The surface we are looking at belongs to a DUF4625 domain-containing protein from Phaeodactylibacter. It is built mostly from beta strands, with a few loop residues, and it presents a mix of aromatic, polar and charged side chains. The binder that has to cover it is a nanobody of 118 residues.

Here is the target: MKKWIWALPMASLFLSSCSSRDAQLDVEAPNIKIMSPAPNSLYPTGTALPVDVVFDENLGLHTYFIWLVSLEDNMPYLVDKQHLHTLNLEVSLDFSLDGMAPGPYELLVEADDHDNNKTKATVPVRIE

And here is the starting nanobody: QVQLVESGGGLVQPGGSLRLSCAASGFTLSDSEVNWYRQVPGQGLEWVTSIIKDGVRGYADSVKGRFTVSRDNPKSTVSLQMNSLKPEDTGVYYCMAEDPDSLFVVHWGQGTQVTVSS

Predicted complex (target, then binder):
Amino acid sequence: MKKWIWALPMASLFLSSCSSRDAQLDVEAPNIKIMSPAPNSLYPTGTALPVDVVFDENLGLHTYFIWLVSLEDNMPYLVDKQHLHTLNLEVSLDFSLDGMAPGPYELLVEADDHDNNKTKATVPVRIE
Amino acid sequence: QVQLVESGGGLVQPGGSLRLSCAASGFTLSDSEVNWYRQVPGQGLEWVTSIIKDGVRGYADSVKGRFTVSRDNPKSTVSLQMNSLKPEDTGVYYCMAEDPDSLFVVHWGQGTQVTVSS
């Protein structure tokens, strides 16, 4: 028991790895974390898709676009966009799936900084 | 009515060049960020390049040094010069512009096919 408890602090070296990851995030690649939807999640047609996205502020964020892209015909649907000057780093909204065909989709999140460095993050989603 | 129309696509051999054009009508192009996207078969939508209001240009890493975007505001056109083309550049190229008068409206062109093949 005491050795097992002592091993838990050694598992906290995970924070050192996270710090190394954070140190690898630089001005070239804005950090985007898609909190919702979950990868490969399933949503019925006519419901709402919860979209929660976090952007890393230390990249000097200028603009973001959030798209829902049909993987069958590559049609992009605009979920949200903003030109940022003083906005929050977290976007939280519900996107209506009314009129969207069933099938595989991809949530595409794009962000750029004031130097036109652009990055993206994607999550697969299925609409049924 | 607002329209964006792409032109200049075609078949070209690897190492060749193409110049795409995006012509705008029905709004003031000088007030818009203009973006080029492509849809590569089996890979979905990919951002290629942007030219923003102040003329600052951005490029995807995969095209930096080979592609050049430019804008002619009096003619309401944006051009994409594509040099040293590769088979992986094959796809449908779209221009997109944000509506200068509406924060949540974007306009897409119909696309132009670029095929890079021996």
């Amino acid at each position: 028991m005491k050795k097992w408890i002592w091993a838990l602090p050694m598992a906290s070296l995970f924070l050192s790895s996270c710090s190394s990851r954070d140190a690898q995030l630089d001005v070239e690649a804005p950090n985007i974390k898609i909190m919702s939807p979950a990868p490969n999640s399933l949503y019925p047609t006519g419901t709402a898709l919860p979209v929660d996205v976090v952007f890393d502020e230390n990249l000097g964020l200028h603009t973001y676009f959030i798209w829902l892209v049909s993987l069958e015909d590559n049609m992009p649907y605009l979920v949200d966009k903003q030109h940022l000057h003083t906005l929050n780093l977290e976007v939280s909204l519900d996107f209506s799936l009314d009129g969207m065909a069933p099938g595989p989709y991809e949530l595409l999140v794009e962000a750029d900084d004031h130097d036109n460095n652009k990055t993206k993050a994607t999550v697969p989603v299925r609409i049924e | 009515q607002v329209q964006l129309v792409e032109s200049g696509g075609g078949l070209v051999q690897p190492g060749g060049s193409l110049r795409l054009s995006c012509a705008a009508s029905g709004f003031t192009l000088s007030d818009s960020e203009v973006n080029w996207y492509r849809q590569v078969p089996g890979q979905g939508l990919e951002w290629v390049t942007s030219i923003i209001k102040d003329g600052v240009r951005g490029y995807a890493d995969s095209v930096k040094g080979r592609f050049t975007v430019s804008r002619d505001n009096p003619k309401s056109t944006v051009s994409l010069q594509m040099n040293s083309l590769k088979p992986e550049d094959t796809g449908v190229y779209y221009c997109m512009a944000e509506d200068p008068d509406s924060l949540f409206v974007v306009h897409w062109g119909q696309g132009t096919q670029v095929t890079v093949s021996s």

All the structures and binding effects I describe are computed predictions, and none has been measured. Residues are numbered sequentially along each chain, without an antibody numbering scheme, and mutations are always in the binder. The starting design has no reliable placement on the target, so we cannot say what its residues touch.

Round one is I52M+L103D+V106L, which exchanges hydrophobic side chains in the binding loops CDR2 and CDR3 and adds an acid to CDR3. When this trio is modeled, the complex is destabilized relative to the start. There is still no dependable pose, and we cannot divide the blame among the three.

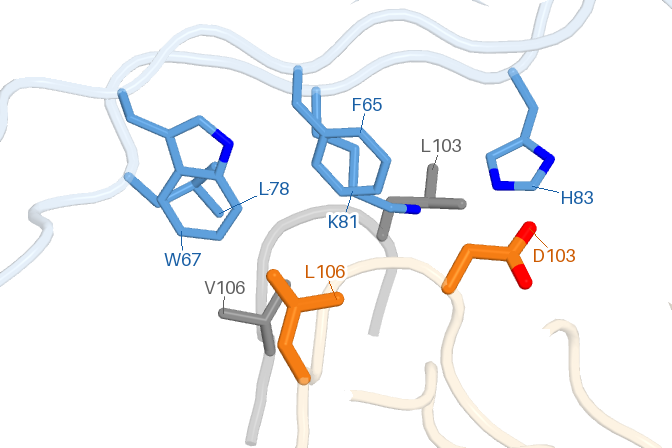
V106L and L103D near target F65, W67, L78, K81 and H83, with old side chains in gray, new ones in orange and target residues in blue. The close-ups each come from a single predicted structure, whose polar contacts are dashed; some don't hold up in repeat predictions, and the text doesn't count them.

For round two, consider E33Y+V56Q+V106F, which puts aromatic rings in CDR1 and CDR3 and an amide in CDR2. It worsens predicted binding. The nanobody's position remains uncertain, so no contact can tell us why.

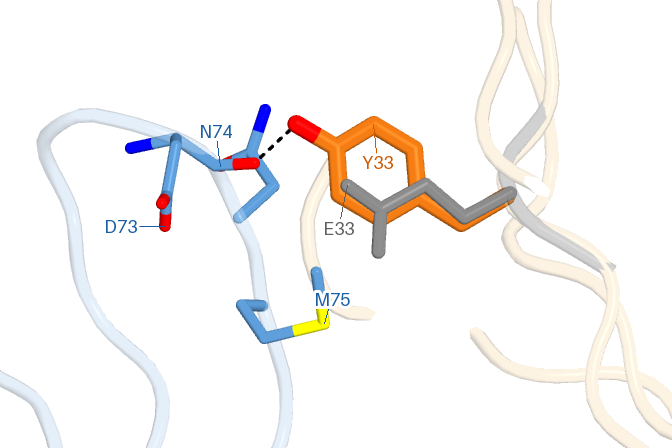
E33Y with target D73, N74 and M75, the old binder laid onto the new pose.

Round three is V56P, a single mutation in CDR2. Its computed effect is unfavorable for binding. Proline restricts the backbone and removes an amide hydrogen, but without a trustworthy structure we cannot tell whether either matters here.

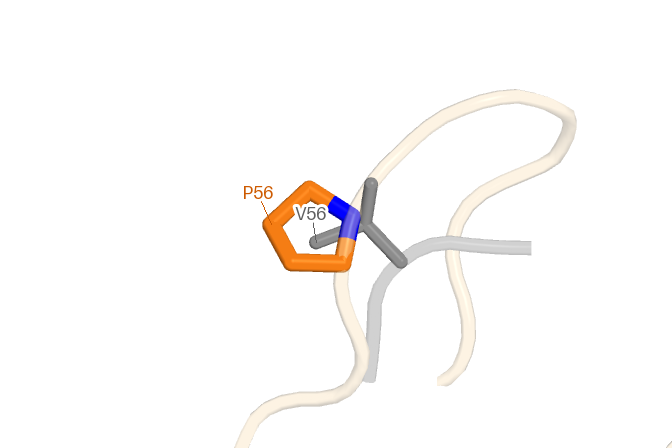
V56P, with the old binder laid onto the new pose and no target residue near enough to draw.

Round four, R57I, trades a positive charge in CDR2 for a branched hydrocarbon. Carrying it, the binder is predicted to interact more weakly than the best design so far, and its placement stays unresolved.

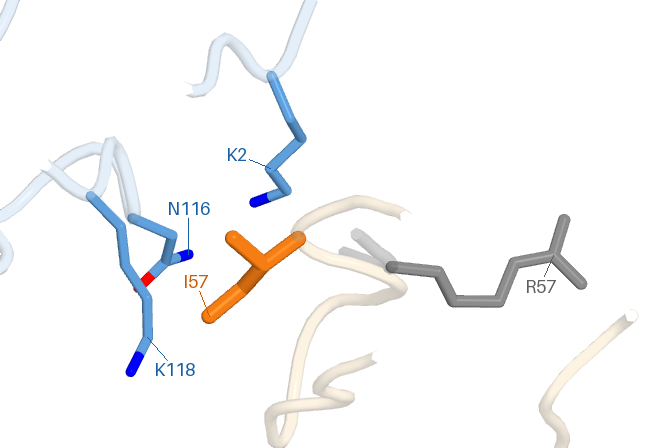
R57I with target K2, N116 and K118, the old binder overlaid on the new pose.

Round five shortens an acid in CDR3 and moves an aromatic ring one position earlier. E98D+L103F+F104V: a worse binder in the prediction. Again we have no credible interface to inspect.

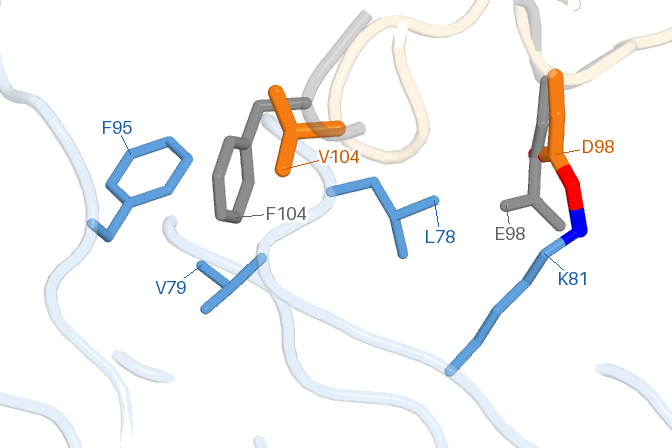
E98D and F104V with target L78, V79, K81 and F95, the old binder laid onto the new pose.

Round six, E33S+V56Y+R57Y, removes an acid from CDR1 and sets two tyrosines side by side in CDR2. When these are modeled, the complex is destabilized. Tyrosines are common in antibody interfaces, but these bring no settled pose.

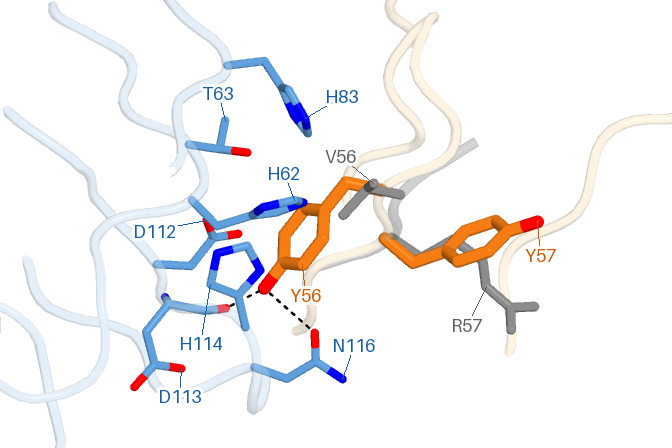
V56Y and R57Y with target H62, H83, D112, H114 and N116 among others, the old binder overlaid on the new pose.

In round seven, consider F104P, which replaces a large aromatic side chain in CDR3 with a small ring tied to the backbone. It lowers predicted binding, with the docking still too uncertain to offer a reason.

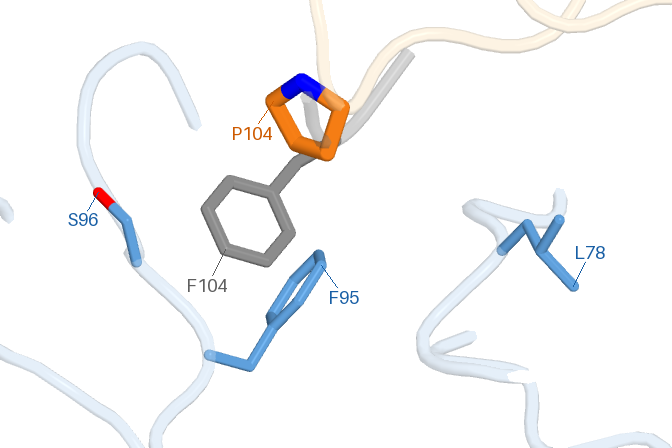
F104P with target L78, F95 and S96, the old binder laid onto the new pose.

Round eight, L103G, removes the neighboring side chain and gives the backbone more freedom. The predicted effect on binding is unfavorable. A looser loop might cost more to order, though we have no contacts to support that idea.

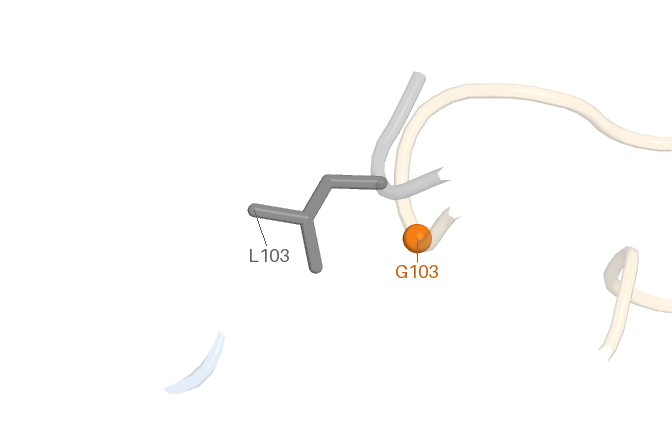
L103G, with the old binder overlaid on the new pose and no target residue within drawing range.

Round nine takes V56Y on its own. With this tyrosine, the binder's modeled interaction is weaker than that of the best design so far. So it is unhelpful even without its partners from round six, and the pose remains in doubt.

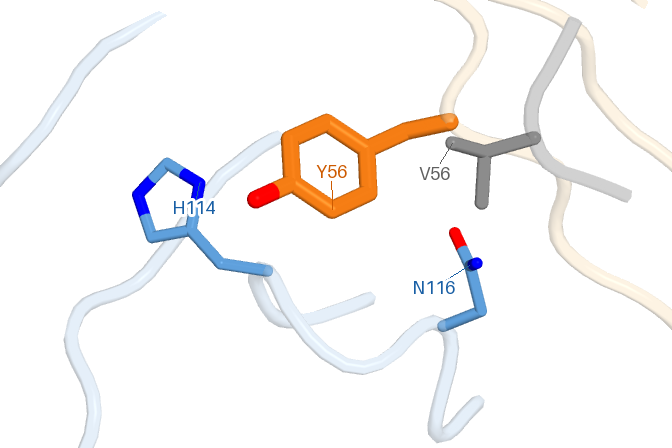
V56Y with target H114 and N116.

Round ten adds a small hydroxyl side chain to CDR2. G58S: a poorer binder, as computed. No reliable structure explains it, and we still hold the starting sequence.

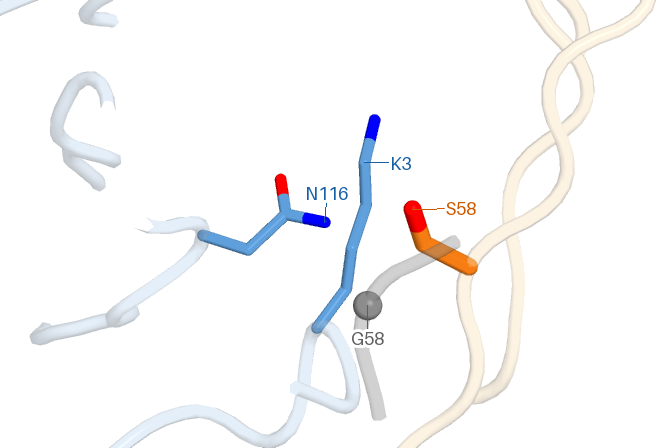
G58S with target K3 and N116.

Round eleven, N35Q, lengthens an amide side chain in CDR1 by one methylene. The asparagine has no contacts we can trust. When the glutamine is modeled, the complex is stabilized. We now have an interpretable pose, in which binder Q35 hydrogen bonds to target K118. The extra length plausibly lets the amide oxygen reach the lysine's amino group. We carry N35Q forward.

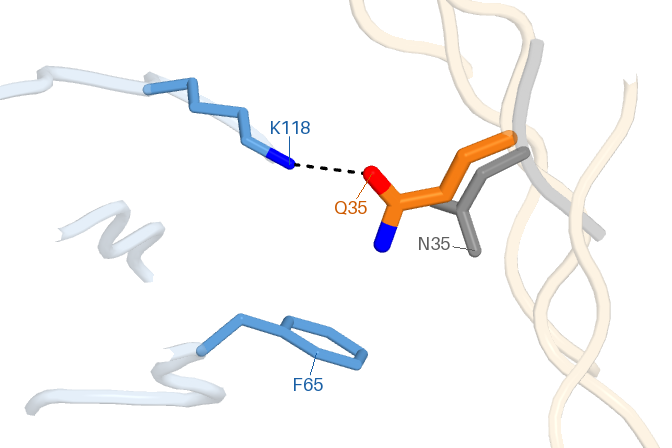
N35Q with target F65 and K118.

In round twelve, consider S50F+V56N+M96W. Beforehand, binder S50 hydrogen bonds to target N116, as does the backbone of binder V56, while M96 in CDR3 rests against target F65 and W67. The combination greatly worsens predicted binding, and the defined pose is lost. Two large rings may be too much for positions already in contact with the target, but none of the three mutations is tested alone. We discard them.

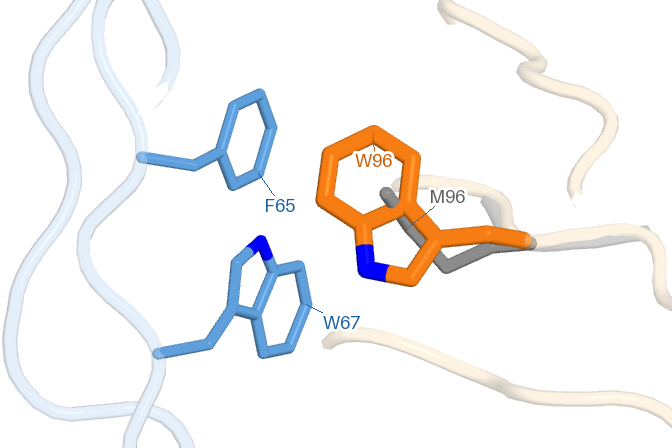
M96W with target F65 and W67, the variant laid onto the earlier design's pose.

Round thirteen is I52W+E98D+F104L. Binder I52, in CDR2, only grazes target H62 and N116. In CDR3, F104 brushes target L78, K81 and Q82. Binder E98 is much busier, lying against target F65, K81 and H83, with a salt bridge to the lysine and a hydrogen bond to the histidine. The computed effect is strongly favorable for binding.

The new W52 spreads across target H62, D112, H114 and N116. The shorter D98 keeps only a faint touch on target K81, and L104 lightly meets target L78, D80 and K81. Notice that the design advances while giving up a salt bridge. The likeliest reading is that the broad indole covers a patch that isoleucine could hardly reach, although the three mutations come together and must share the credit. We keep all three.

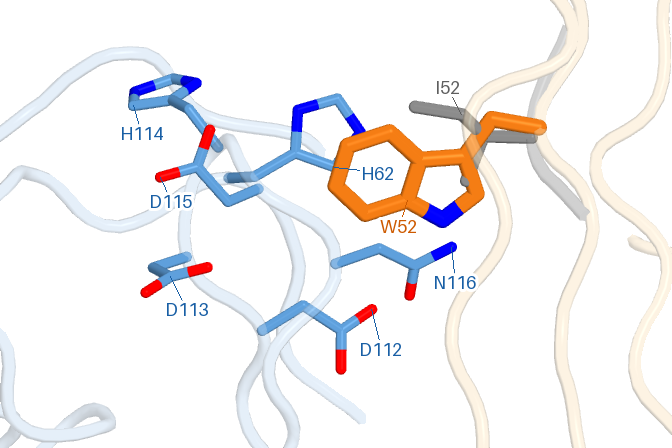
I52W with target H62, D112, D113, H114, D115 and N116.

Round fourteen is L103R, in CDR3, where the leucine uses its backbone to hydrogen bond to target K81. Carrying arginine, the binder has a stronger predicted interaction than the best design so far. R103 retains that bond, adds one to the backbone of target K81, and forms a salt bridge with target D80. A long, positive side chain seems to use polar partners that leucine cannot. The aspartate, phenylalanine and glycine tried here earlier could not form that bridge either, though they were tested in designs without a clear pose. L103R stays.

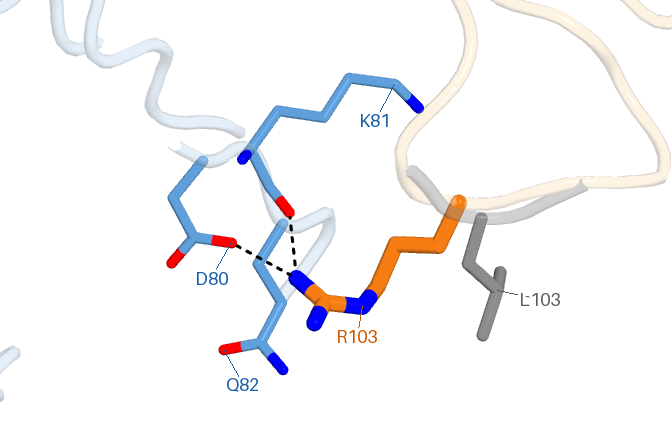
L103R with target D80, K81 and Q82.

Round fifteen moves next door, to a binder serine that just skims target K81. S102D: a worse binder by prediction. You might expect an acid to pair with that lysine, but D102 only skims it too, while binder R103 gains contact with target Q82. These contacts do not explain the loss. One possibility is that an unpaired negative charge is unwelcome near target D80. We keep the serine.

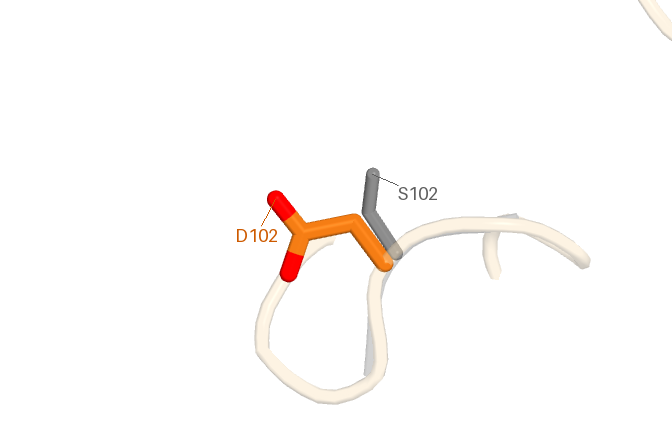
S102D, with no target residue close enough to draw.

Round sixteen is E33D+V56T+S102D. Binder E33, in CDR1, hydrogen bonds to target H62, the backbone of V56 bonds to target N116, and S102 has its slight touch on target K81. When the set is modeled, the complex is severely destabilized.

D33 now bonds to target H83 instead, T56 only brushes target N116, and D102 has no lasting contact. The damage also spreads: binder Q35 loses its bond to target K118, S50 its backbone bond to target N116, and W52 its packing against target H114. That pattern suggests a shift in how the whole nanobody sits.

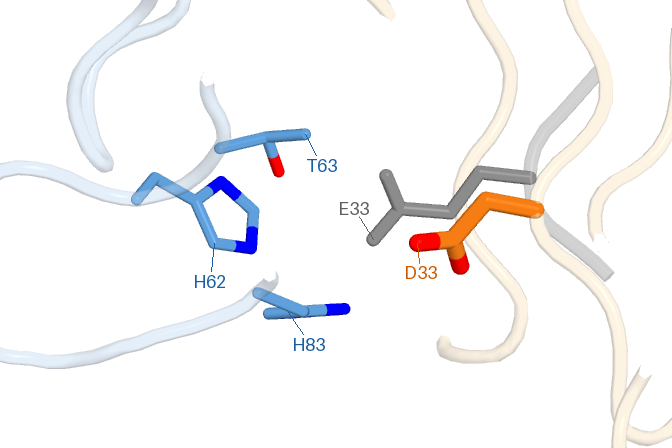
E33D with target H62, T63 and H83.

In round seventeen, consider E33D+V56T+D99Y. We begin again with binder E33 bonded to target H62 and V56 to target N116, while D99, in CDR3, has no consistent partner. This set worsens predicted binding.

D33 and T56 make only glancing contact with target H83 and N116, respectively. There are gains: the backbones of binder Y99 and R57 bond to target K81 and N116, respectively, and binder D98 settles against target F65 and K81. But binder S50 loses its backbone bond to target N116, and W52 loses its packing against target H114 and N116. Apparently the new contacts do not repay those losses.

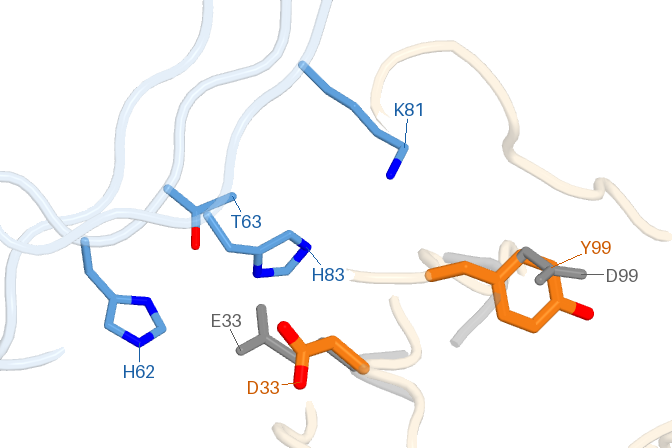
E33D and D99Y with target H62, T63, K81 and H83.

Round eighteen is E33D alone, which keeps the charge but removes one methylene from the side chain that bonds to target H62. The predicted effect is strongly unfavorable for binding. D33 loses that bond and scarcely reaches target H83. Once more, binder S50 loses its backbone bond to target N116, and W52 its packing against target H114 and N116.

This mutation is therefore enough to produce the CDR2 losses at those two residues in the previous two rounds. I infer that glutamate's reach to target H62 helps seat the tryptophan, which lies against the same histidine. The milder drop in round seventeen may reflect some compensation by D99Y, but no variant isolates it.

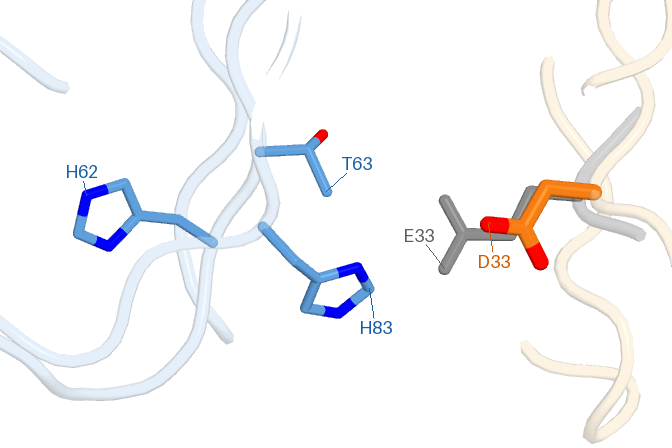
The single mutation E33D with target H62, T63 and H83.

The best design overall is the one from round fourteen, carrying N35Q+I52W+E98D+L103R+F104L. It is predicted to bind far better than the start, and its modeled interface is well defined.

Here is its sequence: QVQLVESGGGLVQPGGSLRLSCAASGFTLSDSEVQWYRQVPGQGLEWVTSIWKDGVRGYADSVKGRFTVSRDNPKSTVSLQMNSLKPEDTGVYYCMADDPDSRLVVHWGQGTQVTVSS

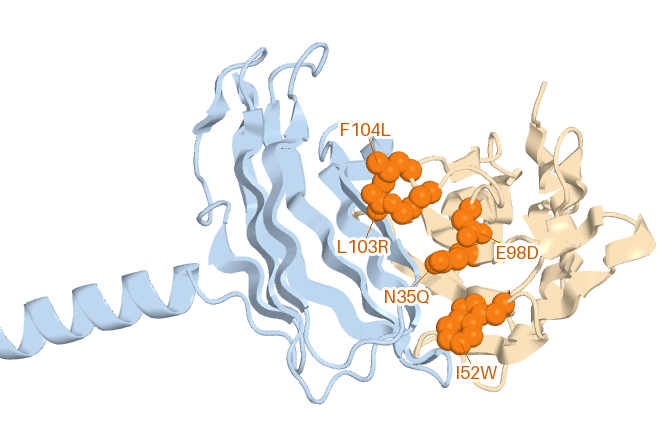
The whole final complex, with the target in pale blue, the binder in pale orange and the side chains that differ from the start as orange spheres.

So what does this target want from a binder? Around target H62, D112, H114 and N116, the predictions favor a broad aromatic side chain at binder position 52, with backbone hydrogen bonds from positions 50 and 56 to target N116. They also favor polar side chains with enough reach: glutamate at 33 for target H62, glutamine at 35 for target K118, and arginine at 103 for target D80 and the backbone of K81.

The target's nonpolar stretch of F65, W67, P76 and L78 is covered by hydrophobic binder residues, M96 and V106 in CDR3 and L45 and W108 in the framework. The framework contributes further, with Y37 hydrogen bonding to target E110, W47 against target K118 and Q39 against target N74.

The predictions argue against shortening binder E33, placing an acid at 102, or bringing in bulky rings at 50 and 96 together with an asparagine at 56. No design that replaces V56 comes out ahead. Above all, they favor attention to side-chain length, because at positions 33 and 35 a single methylene changes the predicted binding while the functional group stays the same.